Swaps in a minibinder against immunity protein Imm1

The target was immunity protein Imm1 from Actinomycetes, or possibly one domain of it.

Target sequence: MASIEDARRRTGYDVTEATVDDVLSALRAAEPPRPDAGVVWWLYAGRKPRTPYLVAGLRGTRGSLAWHENGEVFLPADGAGEEPADYFSLQGAHFPQPAGSEVSAEEVLLAVRELGESQTRPASVSWKPA

Starting binder sequence: MKRSKLRKKYLNIIFLLPNEDSGTYIVVSVTVYVYEDDDDVWFYVVLPKGLSEEQREEILEQIFDIVKEIFPGYRRIRRRRRR

Modelled complex:
Amino acid sequence: MASIEDARRRTGYDVTEATVDDVLSALRAAEPPRPDAGVVWWLYAGRKPRTPYLVAGLRGTRGSLAWHENGEVFLPADGAGEEPADYFSLQGAHFPQPAGSEVSAEEVLLAVRELGESQTRPASVSWKPA
Amino acid sequence: MKRSKLRKKYLNIIFLLPNEDSGTYIVVSVTVYVYEDDDDVWFYVVLPKGLSEEQREEILEQIFDIVKEIFPGYRRIRRRRRR
């Protein structure tokens, strides 16, 4: 059976077998289109349709978190920001993240780790409806 | 040429699929190309070869749900194949 790395090279899709630390390192390595902006991702820890998902971003020493479930959005209870913050997809499309969504970069990375390991809403975050 | 309503957005979706036999993940990173026009949203994505029809359908349904949530208010969300 071909390895994930071989499949990536042949198909043009980014399919990788990785550790949690590899995933977190890849998120940290992403470069925003400008220095004061962040990069944002949509992360799923399941294969079924309508699975809840995490929107996670990194912006220097800060980051953003939002949990989406059944059409509802939850933000960190003590999230910062009075206005939406500038985040971009890896390919440069603008996706402002909501006011009240920003936490430390370390908190974002912990949440991503927990999502991957537990496949449930990250427990290290106190969530409230947006 | 610039159209005020036609916008291209690219999003990167990461699927973290547990690898049953190890403490690793199978990470599928997909770039979805989204086009917005008036009441419609179009998207296309190139999926890996070697997927079963069932696997392909599951991934496309997940992408469809994501696009619907990110771009609310559009009447139609349509998948476009590359020509």

All structures and binding outcomes here were predicted by computation, and none was measured in an experiment.

1. With L11H and E61D, computed binding went down relative to the parent, the best design so far. Binder L11, in the first strand, had rested against target W42 and F95, and E61, in the helix, against target P49. The variant could not be placed reliably, and neither swap could be blamed alone. The parent stayed.

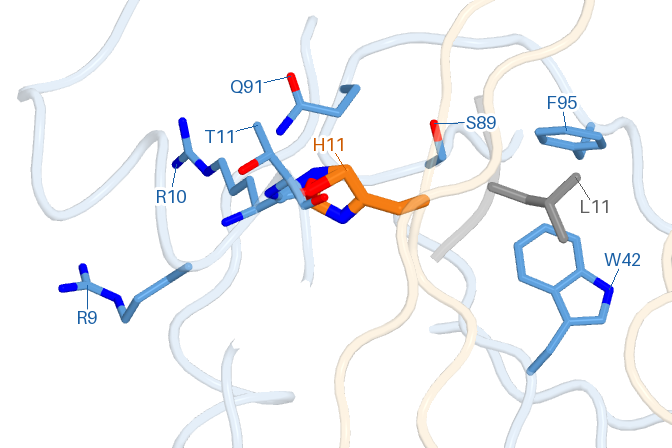
L11H is shown near target W42, S89, Q91 and F95, with the old side chain gray, the new one orange and target residues blue. Only one of the repeated predictions is pictured each time, with dashes for its possible hydrogen bonds; a bond that most other predictions lack is treated as absent in the text.

2. L11V left computed binding about level, and the parent was kept. Valine still reached target W42 and F95, suggesting that a smaller aliphatic side chain was enough for this aromatic patch.

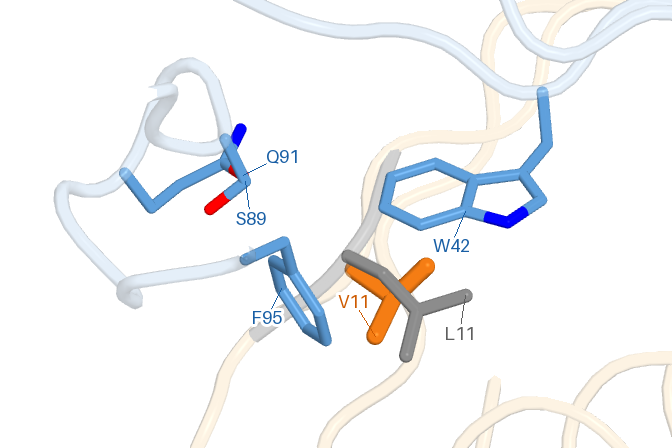
L11V is shown with target W42, S89, Q91 and F95.

3. L17F was superior by the score and became the parent. The first-strand leucine had touched target G46 and R47, whereas phenylalanine made no consistent contact. Elsewhere, binder N12, I14 and I26 gained packing against target W41, L43 and E17, respectively, while I13 and Q62 lost contacts. The benefit may have been indirect, through how the strands settled.

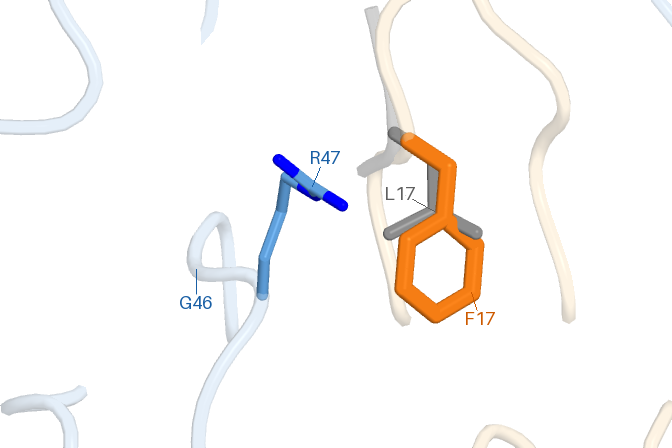
L17F is shown with target G46 and R47.

4. Computed binding went down with L16I, which was dropped. This first-strand position kept its backbone hydrogen bonding with target Y44. Some contacts formed elsewhere, but binder N12 lost its packing on target W41, and T24 and I26 lost theirs on target A18 and E17. Branching next to the backbone may have nudged the strands.

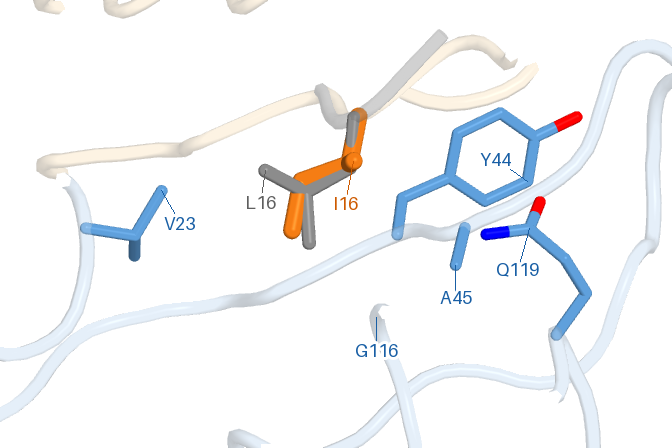
L16I is shown with target V23, Y44, A45, G116 and Q119.

5. V27H with V28Y was far inferior by the score and was discarded. In the binder's second strand, V27 had paired with the backbone of target T16, and V28 had leaned on target V15. No reliable binding arrangement emerged afterward. Two rings may have crowded this strand pairing, though their effects could not be separated.

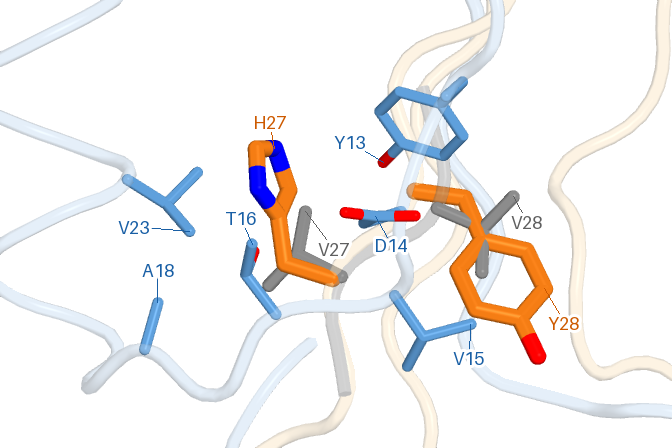
V27H and V28Y are shown with target Y13, D14, V15, T16, A18 and V23.

6. Q62D sent computed binding down, so the parent stood. The helix glutamine had lain against target Y44; aspartate touched target P49 instead, and the binder shifted. Among other changes, binder T31 lost its backbone pairing with target G12. A shorter, charged side chain probably suited the tyrosine ring less well.

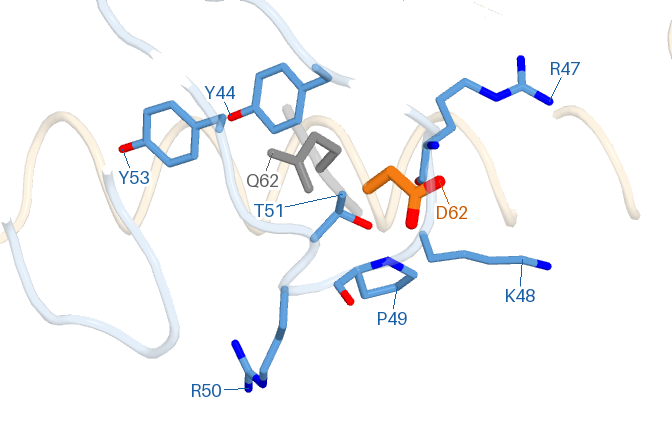
Q62D is shown with target Y44, R47, K48, P49 and Y53.

7. With L11Y, computed binding went down sharply, and the swap was dropped. Leucine had nestled against target W42 and F95, but the tyrosine variant had no trustworthy placement. Since valine was tolerated and the histidine variant also fared poorly, the site seemed to prefer a compact aliphatic group to a polar ring.

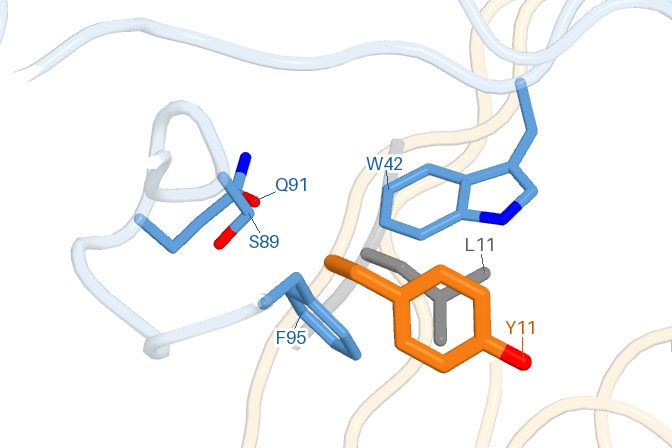
L11Y is shown with target W42, S89, Q91 and F95.

8. I70V took computed binding up and was carried forward. At the end of the binder's helix, valine kept isoleucine's contacts with target W42 and F95, and neighboring binder F71 now reached F95 too. Removing a methylene may have let these hydrophobic groups settle together.

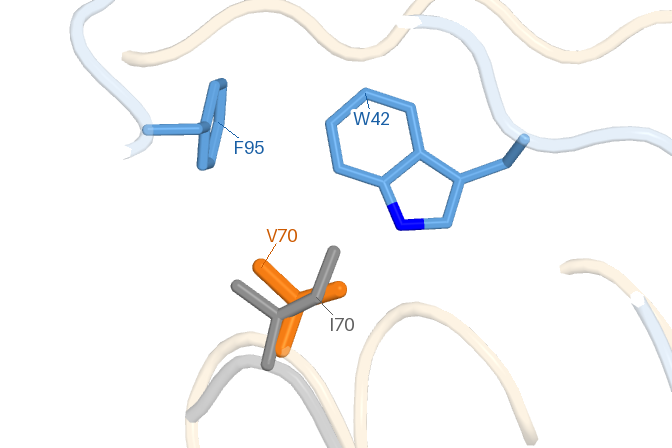
I70V is shown with target W42 and F95.

9. By the score, V27N was far inferior, and the parent remained. The backbone pairing with target T16 survived, but binder T24 lost its contact with target A18, and T31 its pairing with target G12. Asparagine is polar and favors strands less than valine does, which may have loosened the second strand.

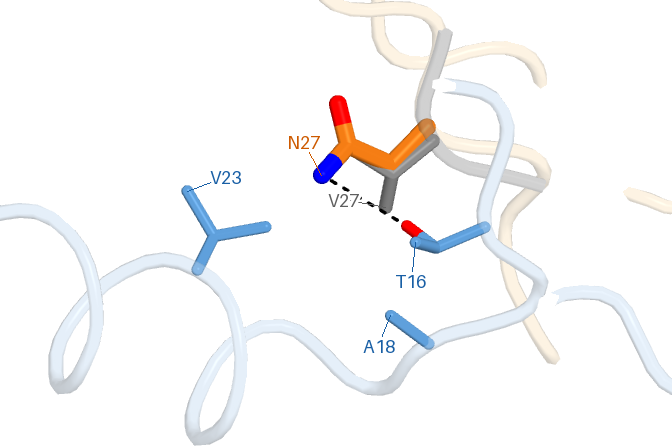
V27N is shown with target T16, A18 and V23.

10. Computed binding went down with I13M, and it was not kept. The first-strand isoleucine had sat against target W42, which methionine only grazed. A branched side chain probably presented a firmer surface to the indole than a flexible, linear one.

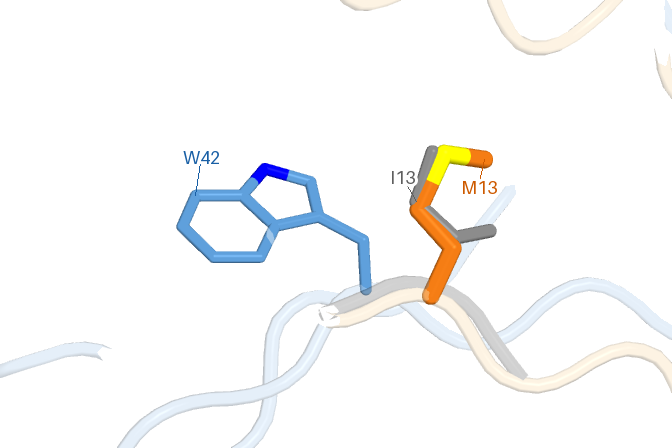
I13M is shown with target W42.

11. Y25F and D65K together were superior by the score and gave the next parent. In the second strand, phenylalanine gave up tyrosine's hydrogen bond to the backbone of target G116, kept the pairing with A18 and the packing on V20 and G116, and added target T19. In the helix, the swap reversed a charge and traded a faint contact with target R50 for one with T51. The hydroxyl appeared dispensable, but neither swap could take the credit alone.

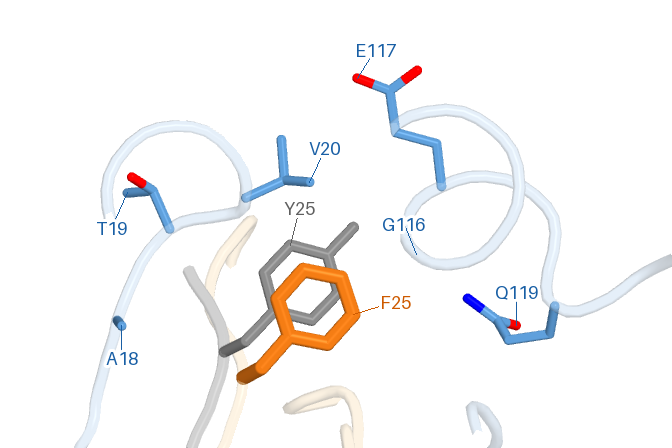
Y25F is shown with target A18, T19, V20, G116 and E117.

12. L16I, tried on this parent, was inferior by the score and was set aside. Backbone bonds to target Y44 and G46 persisted, as did packing on A45, but the side chain exchanged target V23 for G116. Leucine's shape may have reached the hydrophobic V23 more easily.

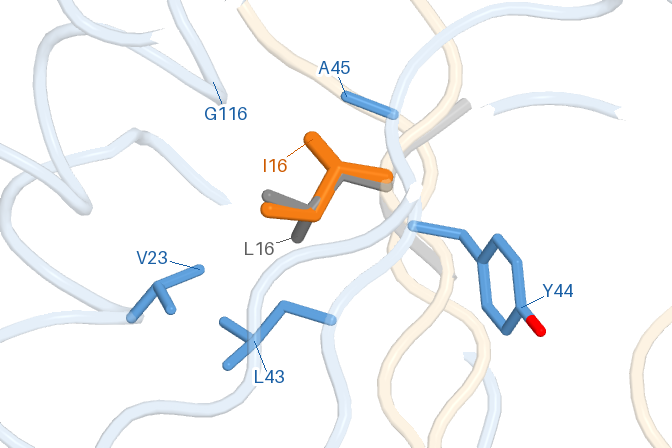
L16I is shown with target V23, L43, Y44, A45 and G116.

13. K9V made no clear difference to computed binding, so the parent was retained. Like lysine, valine at this first-strand position touched target A93 and F95, suggesting that no positive charge was needed. Binder Y10 gained contacts with target R10 and T11, and Y33 with target A7, without evident benefit.

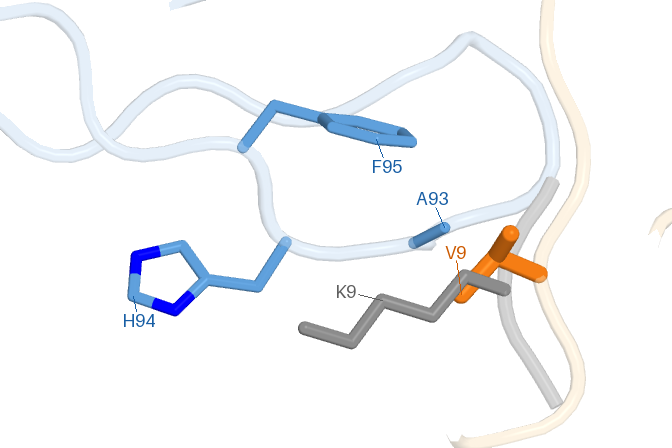
K9V is shown with target A93, H94 and F95.

14. Computed binding went up with K9D, which joined the parent. Aspartate kept target F95 but lost A93, and binder T24 lost its packing on target E17. Binder Y10 and Y33 gained the same contacts as with valine, so these did not explain the improvement. A negative charge may have helped near the target's arginine-rich first helix, although no salt bridge was seen.

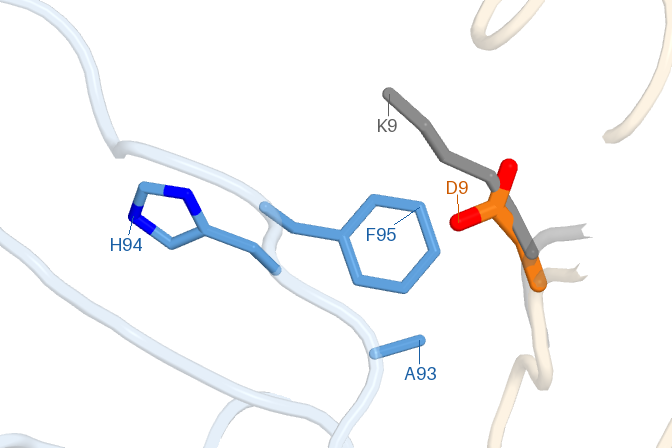
K9D is shown with target A93, H94 and F95.

15. L16I with S22T was about even by the score, and neither swap was adopted. Isoleucine again left target V23, touching A45 and G116, while binder V27 picked up V23. In a binder loop, threonine only brushed target E17, as serine had. The new V23 contact was no sure explanation for the tie, since it had also appeared in trial 4.

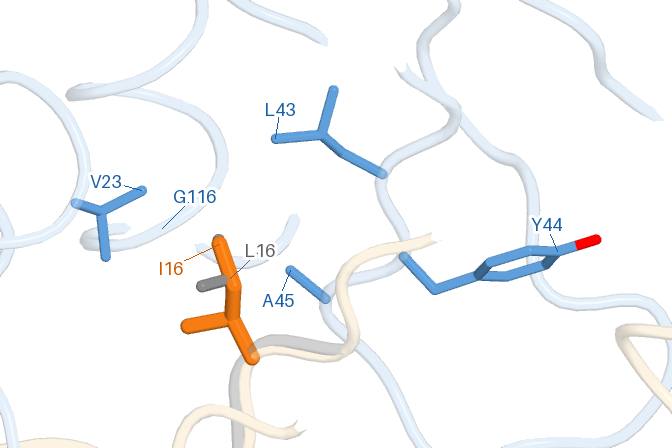
L16I is shown with target V23, L43, Y44, A45 and G116.

16. The reversion F17L drove computed binding far down, so phenylalanine stayed. It had hardly touched target R47, and leucine hardly touched G46. Farther along the strand, binder Y10 lost target R10 and T11, and N12 lost its hydrogen bond to the backbone of target L90. As in trial 3, the ring seemed to act indirectly, perhaps by supporting the binder's own structure.

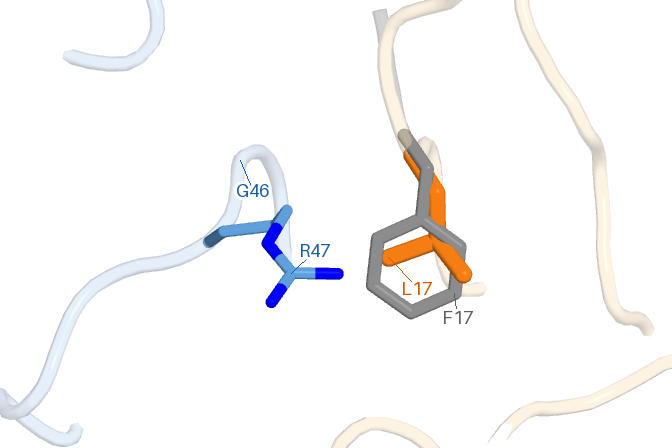
F17L is shown with target G46 and R47.

17. Y10V with F17L was far inferior by the score and left the parent in place. In the first strand, valine kept the backbone bond to target S89 and the packing on Q91, but lost tyrosine's reach to target A7, R10 and T11. Position 17 remained marginal at the interface, and binder T31 lost its hydrogen bond to target Q91. Because F17L alone had caused a large drop, the cost of Y10V was unresolved.

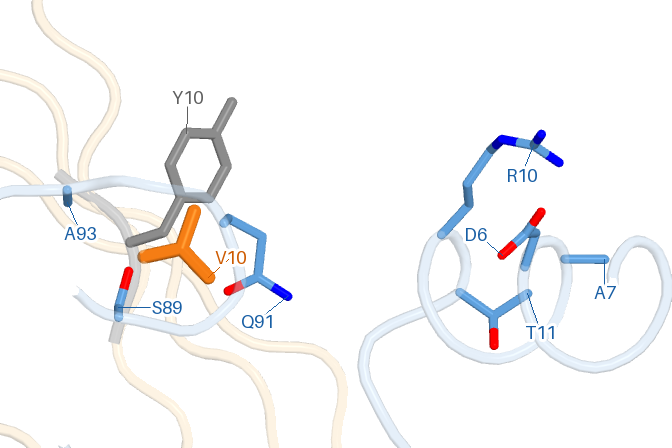
Y10V is shown with target A7, R10, T11, S89 and Q91.

The best design came from trial 14 and carried K9D, L17F, Y25F, D65K and I70V. Its computed binding was far above that of the start, and its interface was predicted with confidence.

Final binder sequence: MKRSKLRKDYLNIIFLFPNEDSGTFIVVSVTVYVYEDDDDVWFYVVLPKGLSEEQREEILEQIFKIVKEVFPGYRRIRRRRRR

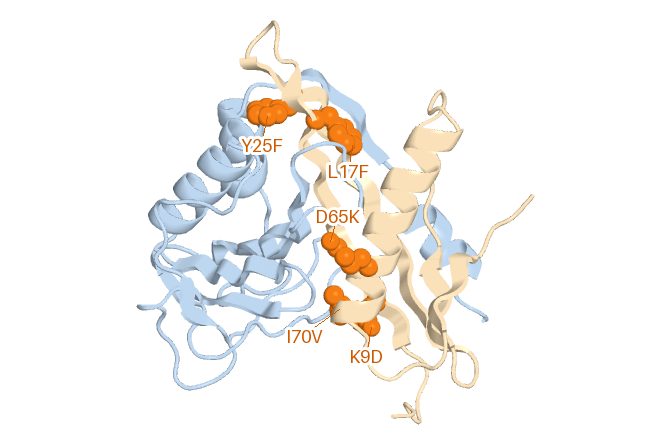
The whole final complex is shown with the target pale blue, the binder pale orange and the side chains that differ from the start as orange spheres.

The predictions favored a binder held by two backbone pairings: its first strand, through N12, I14 and L16, along target W42 and Y44, and its second, through F25, V27, S29 and T31, along target A18, T16, D14 and G12. Around target W42 and F95, they favored compact aliphatic side chains: leucine or valine at binder 11, isoleucine at 13 and valine at 70. The binder's helix covered target Y44 and Y53 with Q62, K65, I66 and E69. Aspartate was preferred at binder 9, and phenylalanine at 17 despite its scant contact. F25, against target V20, was favored together with K65.

The predictions argued against tyrosine at binder 11, methionine at 13, leucine at 17, asparagine at 27, rings at both 27 and 28, and aspartate at 62. Isoleucine at 16 never surpassed leucine.